# Editing an antibody against a poly(ADP-ribose) polymerase

The target was a vertebrate poly(ADP-ribose) polymerase, or possibly one domain of it. The site comprised a helix, the loop following it, a second loop and part of a strand.

Target sequence: MKYNEIRLFRCKKKSYIMYHGTTLQNAIRIMNEGFSPSYDGMLGPGVYVTRSFEKASHYPVNSNGERLAVLKLVVRVGRVKRINYQGHPLQTTWYRYGYDTAWAPPNCGMVNSGLEENCVYDPRRITVLDVIPNNRLW

Starting antibody Fv: VH: QVQLVQSGAEVKKPGASVKVSCKAFGYIFTRSAIHWVRQAPGQGLEWVGWIRLSNGDTRYAQKFQGRVTMTRDTSISTAYMELSRLRSDDTAVYYCARVGSIGGKPFASWGQGTMVTVSS VL: DIQMTQSPSSVSASVGDRVTIACQASQYGIFVLNWYQQRPGKAPQLLIYADDKLLSGVPSRFSGSGSGTDFTLTINSLQPEDFATYYCQQESIHPSTFGGGTKLEIK

Here is the predicted structure of the unmutated complex.
């Protein structure tokens, strides 16, 4: 998937195709139950998603031998806060200031891979489109 | 620690409707789906459908399409299954069930079951 | 939709025996396989999730295996409390389905 080339034109607000890597069991549960927020990630509380299929395909790092999957998502990002360096004043608090999504841009020194990261505060902004088997540990 | 409590047994005549409730305790209600599963006397488990509690989305087994409606009331942490145009072969115990995660560990919780008897 | 065929429908066994129960999906697909135990008069209880993962608190004599369309539940060294009915279930983004059940009876 090319960065920045995929958009959905369903409404007046910006939506993006994004991905989330997880176990197959969690992917199915997320399809049925929705996402649960992380509370201790680099960008604070929320659901961590990326426009990079490559990045998503490397998660989870530890799977206990479970089959893996990548969720293909539509994300209504809302008001986005750019967090482009470690120690940014709003790095983990952006959601208190009216932002819906925090974005760590690619190659800004925050993510070792150089790939982007997004944190979406409200899981209701995320719609799952597809479950893609991940062959890394098949 | 996760508990599902169902409404009491029902006796109905053919052609009537029944609405079974399932009240959840011990977790955030809107983060789950509730499955409905029935079991006729002496028979196996039969999946009826599910409802996603966050948005009310439903999926029903084809056998029940047009006769079943699943709803929820998030203000009281309660899911409902309504089955209409009852007939004798709808006599069964109806369970609500939830499979999910607490603290990253999977769990399963089933209600105690609601006996629905359909007879003349 | 994926149908689950479970065999045998019943089995007689003695305490200490090893028992295997088979479950076969009607087609290949993207799903996980769960196993439940149901004692008479009780709601089903989850034993195994995600094909072969033991739920916390379930004795280690229970194990799951399989992939694709063919799955098994194995009980090593059967205990008196294991006499019950066992169900497999596929869980997917499509309608979920159960196997027909296997009644495990004391010989």
């Amino acid at each position: 998937m090319k960065y920045n080339e995929i958009r959905l034109f369903r409404c007046k607000k910006k939506s993006y195709i994004m991905y989330h890597g997880t176990t197959l069991q969690n992917a199915i549960r997320i399809m049925n139950e929705g996402f649960s927020p992380s509370y201790d990630g680099m960008l604070g509380p929320g659901v961590y998603v990326t426009r990079s299929f490559e990045k998503a395909s490397h998660y989870p790092v530890n799977s206990n031998g479970e089959r893996l999957a990548v969720l293909k998502l539509v994300v209504r990002v809302g008001r986005v806060k750019r967090i482009n360096y470690q120690g940014h004043p709003l790095q983990t608090t952006w959601y208190r200031y009216g932002y819906d999504t925090a974005w760590a841009p690619p190659n800004c020194g925050m993510v070792n891979s150089g790939l982007e990261e997004n944190c979406v505060y409200d899981p209701r902004r995320i719609t799952v489109l597809d479950v893609i088997p991940n062959n890394r540990l098949w | 620690q996760v508990q599902l409590v169902q409404s009491g047994a029902e006796v109905k005549k053919p052609g009537a409707s029944v609405k079974v409730s399932c009240k959840a305790f011990g977790y955030i209600f809107t983060r789950s789906a509730i499955h409905w599963v029935r079991q006729a006397p002496g028979q196996g488990l039969e999946w009826v459908g599910w409802i996603r509690l966050s948005n009310g989305d439903t999926r029903y087994a084809q056998k029940f399409q047009g006769r079943v409606t699943m709803t929820r009331d998030t203000s009281i942490s309660t899911a409902y299954m309504e089955l209409s145009r009852l007939r004798s072969d709808d006599t069964a115990v109806y369970y609500c069930a939830r499979v999910g995660s607490i603290g990253g560990k999977p769990f399963a919780s089933w209600g105690q079951g609601t006996m629905v008897t359909v007879s003349s | 939709d994926i149908q689950m065929t479970q065999s045998p429908s019943s089995v007689s066994a003695s305490v200490g025996d090893r028992v295997t129960i088979a479950c076969q999906a009607s087609q290949y697909g993207i799903f996980v396989l769960n196993w439940y135990q149901q004692r008479p008069g009780k709601a089903p209880q989850l034993l195994i999730y995600a094909d072969d993962k033991l739920l916390s608190g379930v004795p280690s004599r229970f194990s799951g295996s399989g992939s694709g369309t063919d799955f098994t539940l194995t009980i090593n060294s059967l205990q008196p409390e294991d006499f019950a009915t066992y169900y497999c279930q596929q869980e997917s983004i499509h309608p979920s389905t159960f196997g027909g059940g296997t009644k495990l009876e004391i010989k």

Every structure and binding effect described here was computed, not measured in a laboratory. Numbering is sequential along each chain, and antibody residues are marked heavy or light. Each trial edited the best design so far, called the incumbent.

## The light chain at the helix and the Arg67 loop

In trial 1, the variant with heavy R98E and light D51P had far lower predicted affinity than the incumbent. Light Asp51, in CDR-L2, had formed a salt bridge with target Arg67, whereas heavy Arg98, in CDR-H3, had made no lasting contact. The variant could not be placed reliably on the target. Proline removed the bridging charge, although the heavy-chain charge reversal may also have disturbed CDR-H3.

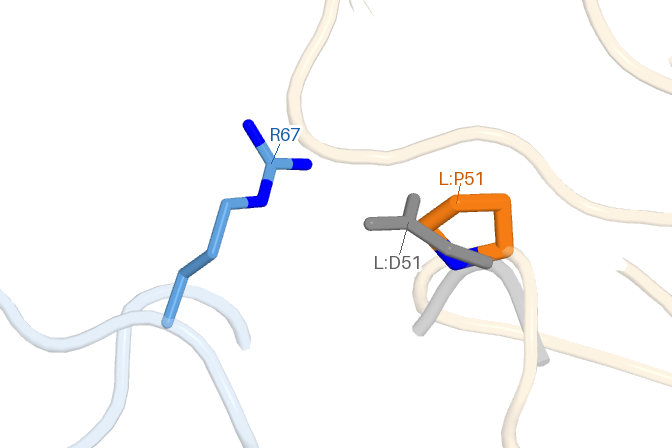
Light D51P overlaid on the incumbent's pose near target Arg67, with the old side chain gray, the new one orange and the target blue. Only one of the repeated predictions is pictured each time, with dashes for its possible hydrogen bonds; the description keeps to bonds found in a majority of the models.

Swapped into the incumbent in trial 2, heavy V99I and light V32Y severely impaired predicted binding. Light Val32, in CDR-L1, had nestled against Leu24, Gln25 and Ile28 of the target helix, while heavy Val99 had only grazed target Arg29 and Glu33. No dependable pose emerged. Tyrosine was perhaps too large for the valine's space, but its effect was not isolated.

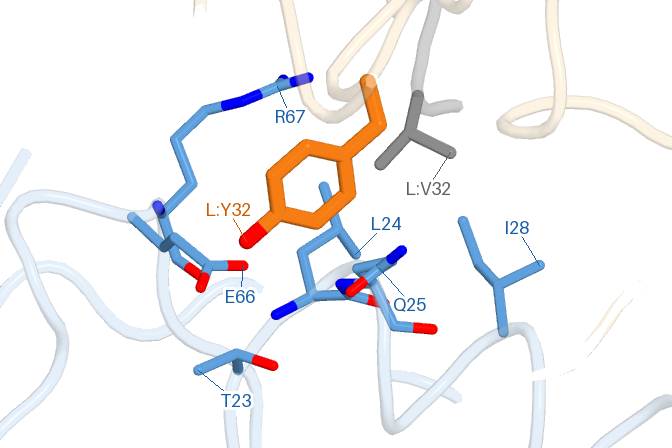
Light V32Y overlaid on the incumbent's pose, with target Leu24, Gln25 and Ile28.

Relative to the incumbent, light D51T and K53R in trial 3 made the antibody a far poorer predicted binder. Light Lys53 had hydrogen-bonded to the backbone of target Asn64 and rested against Glu66. Arginine preserved that positive charge, but threonine could not replace the salt bridge to target Arg67. The missing acid was the likelier cause, though the new contacts were too uncertain to read.

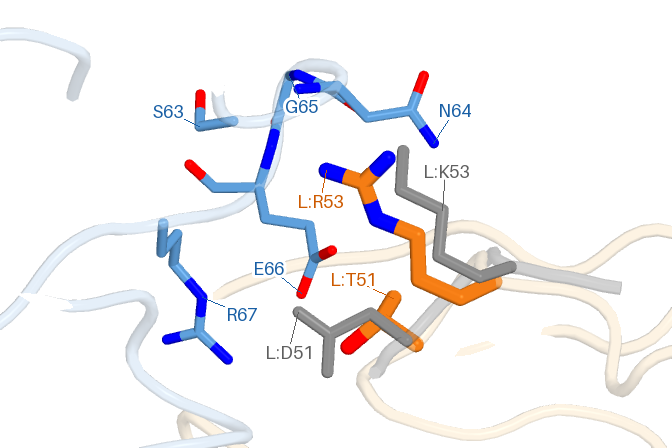
Light D51T and K53R overlaid on the incumbent's pose, beside target Ser63 to Arg67.

## Heavy and light loops along the helix

With heavy R31N and A33Y applied in trial 4, predicted binding was roughly maintained. In CDR-H1, heavy Arg31 had hydrogen-bonded to target Tyr39, and the asparagine bonded to Ser36 instead. Heavy Ala33 had scarcely reached target Glu33, whereas the tyrosine lay against it and bonded to the backbone of target Asn32 and Glu33. Light Lys53 gained contact with target Gly65, and light Ala50 lost contact with target Gln25. Gains and losses apparently balanced, and the incumbent stayed.

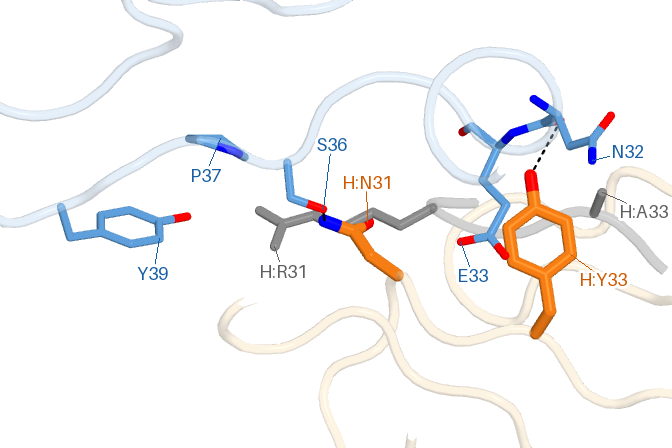
Heavy R31N and A33Y with target Asn32, Glu33, Ser36 and Tyr39.

Given light V32D and Y49N in trial 5, binding was expected to be greatly diminished. Light Tyr49, a framework residue, had only brushed target Gln25, but light Val32 had sat against the hydrophobic target residues Leu24 and Ile28. Burying a carboxylate there would be costly, which may explain why the variant found no convincing position.

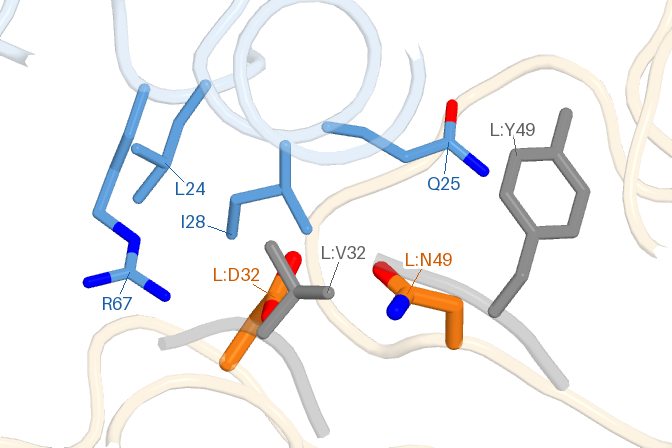
Light V32D and Y49N overlaid on the incumbent's pose, with target Leu24, Gln25, Ile28 and Arg67.

The modelled interface after heavy A33N and light H94R in trial 6 was plausibly more stable. Heavy Asn33 turned a marginal touch into a hydrogen bond with target Glu33. In CDR-L3, where histidine had lacked a steady partner, light Arg94 lay against target Asn32 and bonded to its side chain and backbone. Both edits supplied donors to the oxygen-rich end of the helix, so either could have helped.

Elsewhere, light Asn34, Tyr49 and Lys53 gained contacts with target Gln25, Glu66 and Gly65, respectively, while light Ile93 lost its packing against target Met31. Both edits were carried forward.

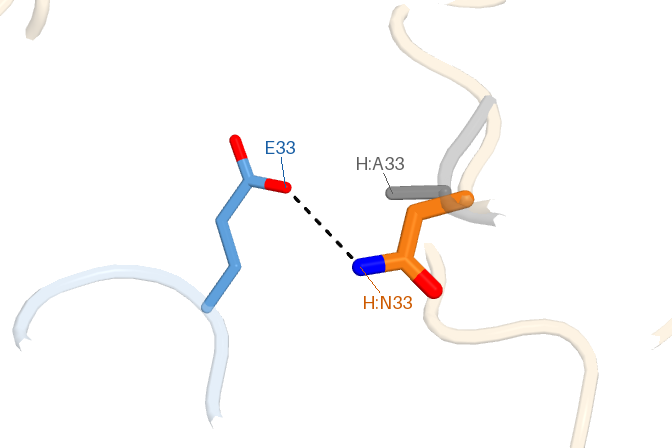
Heavy A33N beside target Glu33, with the previous binder overlaid on the new pose.

## The flanking loops and the helix between them

In trial 7, the variant with heavy R31M and light A50D had far lower computed affinity than the new incumbent. Heavy Arg31 had by then been leaning on target Tyr39, and light Ala50 on target Glu66. No reliable pose remained. Aspartate beside a glutamate suggested charge repulsion, although losing the arginine could have contributed.

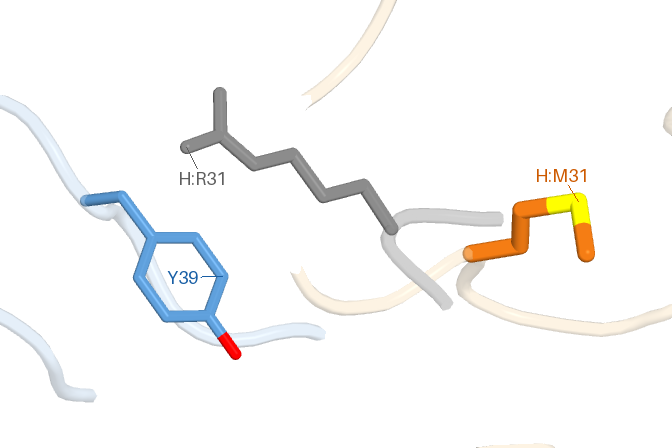
Heavy R31M beside target Tyr39.

Introduced in trial 8, heavy R31N and light V32E sharply weakened predicted binding. The valine's packing on the target helix gave way to an uncertain placement. Because heavy R31N had been tolerated in trial 4, albeit with a different partner, suspicion fell on the glutamate, another acid facing target Leu24 and Ile28.

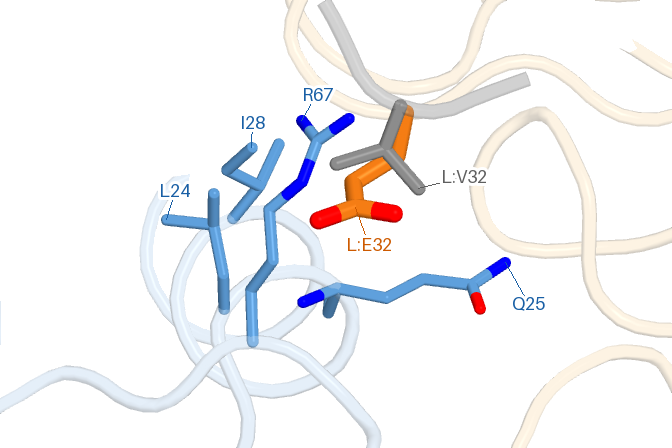
Light V32E with target Leu24, Gln25, Ile28 and Arg67.

Relative to the incumbent, light A50F and D51F in trial 9 gave a much poorer predicted binder. Two bulky rings replaced the small residue against target Glu66 and the acid paired with target Arg67. Crowding, loss of the salt bridge or both could account for the lack of a settled pose.

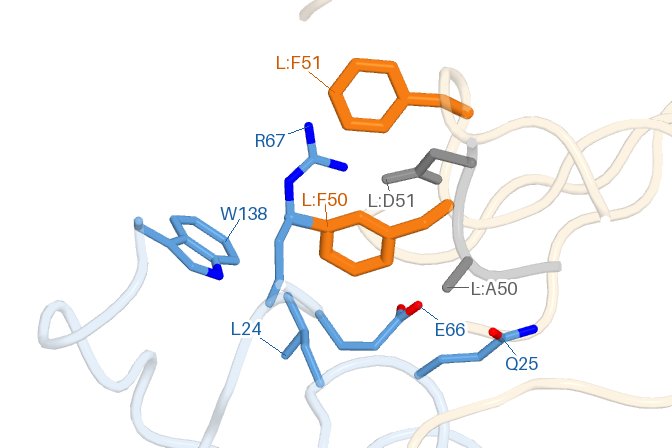
Light A50F and D51F with target Leu24, Gln25, Glu66, Arg67 and Trp138.

With heavy T30I and light Y49L applied in trial 10, modelled binding was greatly reduced. Heavy Thr30 had no regular partner, but light Tyr49 in this incumbent hydrogen-bonded to target Asn64 and lay against Glu66. The variant's contacts were unresolved. Leucine lacks both hydroxyl and ring, making the framework edit the more likely cause.

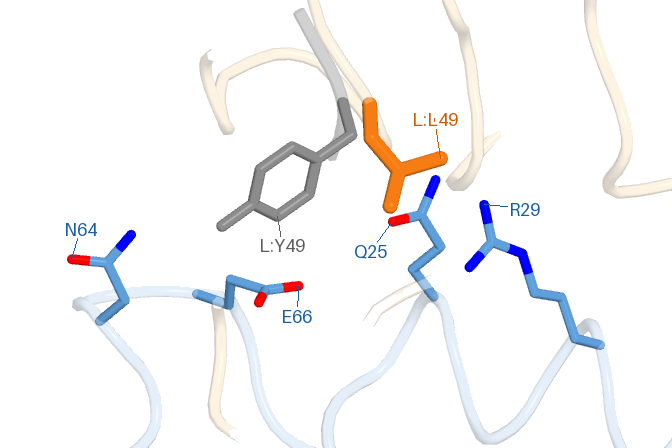
Light Y49L overlaid on the incumbent's pose, with target Gln25, Arg29, Asn64 and Glu66.

Given heavy R31D and N33Y in trial 11, much weaker binding was expected. The edits removed the arginine against target Tyr39 and the asparagine bonded to target Glu33, leaving no trustworthy pose. Tyrosine had been accommodated in trial 4, so its size alone was a poor explanation. The added negative charge or the changed surroundings may have mattered.

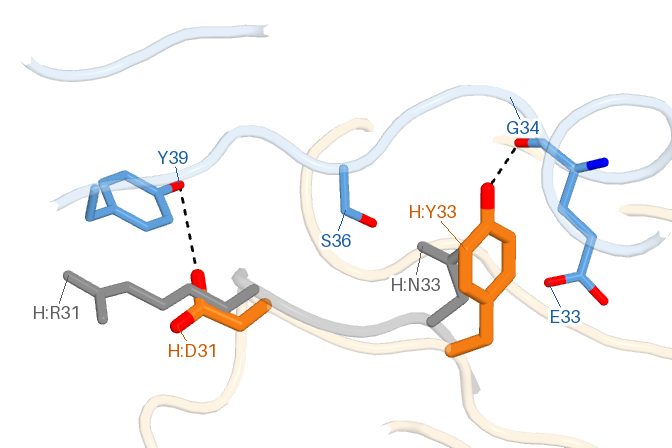
Heavy R31D and N33Y with target Glu33, Gly34, Ser36 and Tyr39.

The interface after light K53Y and E91W in trial 12 was predicted to be far less stable. Light Glu91, in CDR-L3, had made a salt bridge with target Arg29 and hydrogen bonds with Gln25 and, through its own backbone, Asn32. Light Lys53 had engaged target Gly65 and Glu66. Each aromatic replacement erased a charge complementary to the nearby target surface, which may be why no clear pose survived.

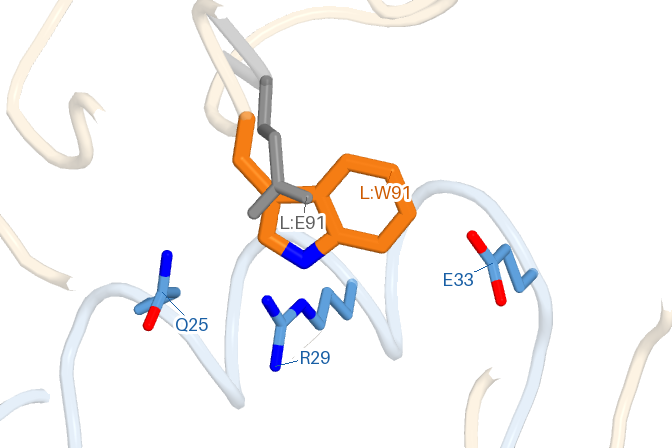
Light E91W overlaid on the incumbent's pose, with target Gln25, Arg29 and Glu33.

## CDR-H2, CDR-H3 and their neighbours

Swapped into the incumbent in trial 13, heavy R52I and G104S boosted predicted binding. Heavy Arg52, in CDR-H2, had bonded to the backbone of target Glu33, and isoleucine packed against that residue instead. Heavy position 104, in CDR-H3, had no steady contact before or after.

The pose shifted, bringing heavy Asn33 against target Glu33, heavy Pro106 against target Gln25, and heavy Arg59 into a hydrogen bond with target Asn32. Light Tyr49, Glu91 and Arg94 each gave up some contact. The benefit may have come from this rearrangement, and both edits were kept.

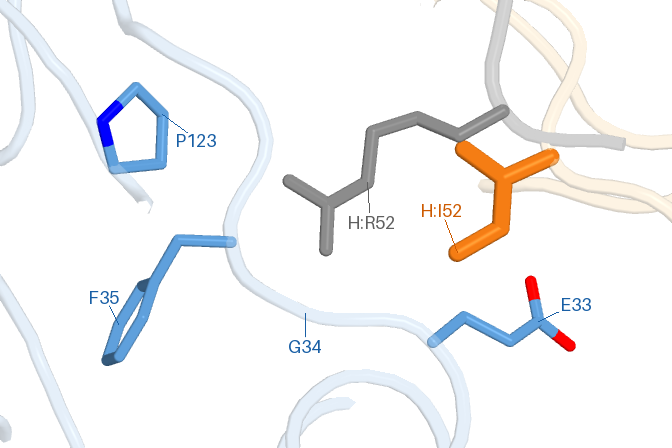
Heavy R52I with target Glu33, Gly34, Phe35 and Pro123.

Relative to that incumbent, heavy R31N and P106Y in trial 14 produced a far poorer predicted binder. Heavy Arg31 had rested on target Tyr39 and heavy Pro106 on target Gln25, but the variant could not be positioned with confidence. Exchanging a compact, rigid proline for tyrosine may have reshaped CDR-H3 or crowded the helix.

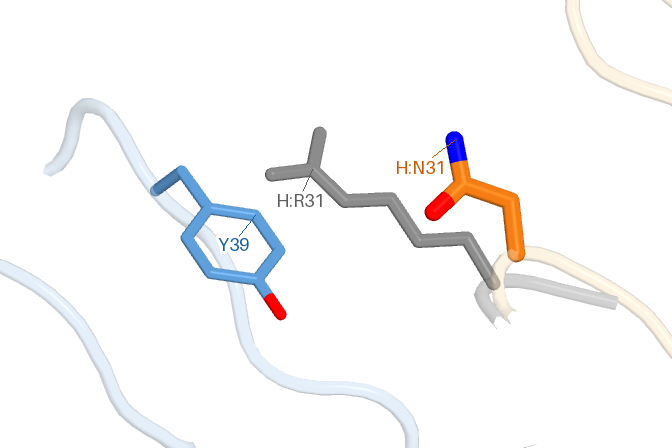
Heavy R31N overlaid on the incumbent's pose, beside target Tyr39.

With heavy I52R and L53P applied in trial 15, predicted binding was enhanced. The restored arginine exchanged isoleucine's packing for hydrogen bonds to target Ser36 and the backbone of Glu33 and Gly34. Light Ile30 also gained packing against target Leu24. Neither leucine nor proline at heavy position 53 made steady contact, but proline may have shaped the loop to present the arginine better. Both edits were kept.

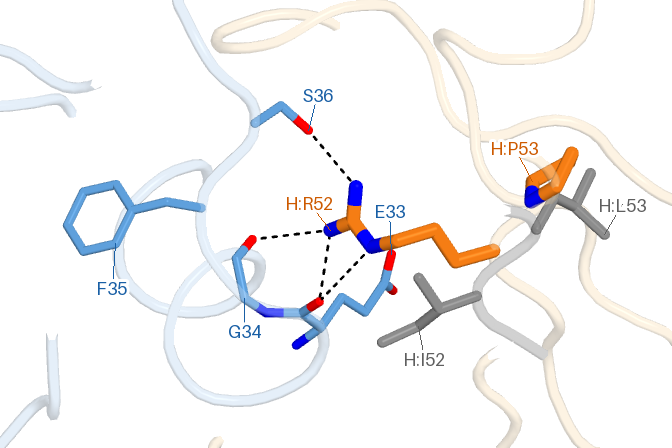
Heavy I52R and L53P with target Glu33, Gly34, Phe35 and Ser36.

## The whole interface

The best design came from trial 15 and differed from the start by heavy A33N, L53P and G104S and light H94R. Its predicted binding was far better than the start's, though the interface was modelled with only moderate confidence.

Final sequence: VH: QVQLVQSGAEVKKPGASVKVSCKAFGYIFTRSNIHWVRQAPGQGLEWVGWIRPSNGDTRYAQKFQGRVTMTRDTSISTAYMELSRLRSDDTAVYYCARVGSIGSKPFASWGQGTMVTVSS VL: DIQMTQSPSSVSASVGDRVTIACQASQYGIFVLNWYQQRPGKAPQLLIYADDKLLSGVPSRFSGSGSGTDFTLTINSLQPEDFATYYCQQESIRPSTFGGGTKLEIK

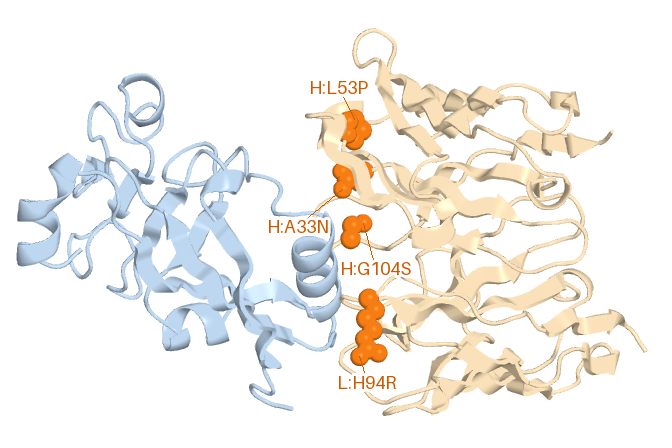
The final complex, with the target pale blue, the binder pale orange and side chains that differ from the start as orange spheres.

On the light chain, the predictions favored a compact hydrophobic residue at position 32 against target Leu24 and Ile28, an acid at 51 for target Arg67, and a small residue at 50 beside target Glu66. They also favored keeping light Tyr49, light Lys53 for the target's Asn64 to Glu66 loop, and light Glu91 for target Gln25.

On the heavy chain, they favored hydrogen-bond donors around the end of the helix, with heavy Asn33, Arg52 and Arg59 addressing target Asn32 to Ser36. Heavy Arg52 did best alongside heavy Pro53 and Ser104, and heavy Arg31 remained against target Tyr39.

The predictions disfavored variants with acids or a large ring at light 32 or 50, no acid at light 51, or aromatics at light 53, light 91 or heavy 106. Because every trial paired its edits, these preferences for single positions remain inferences.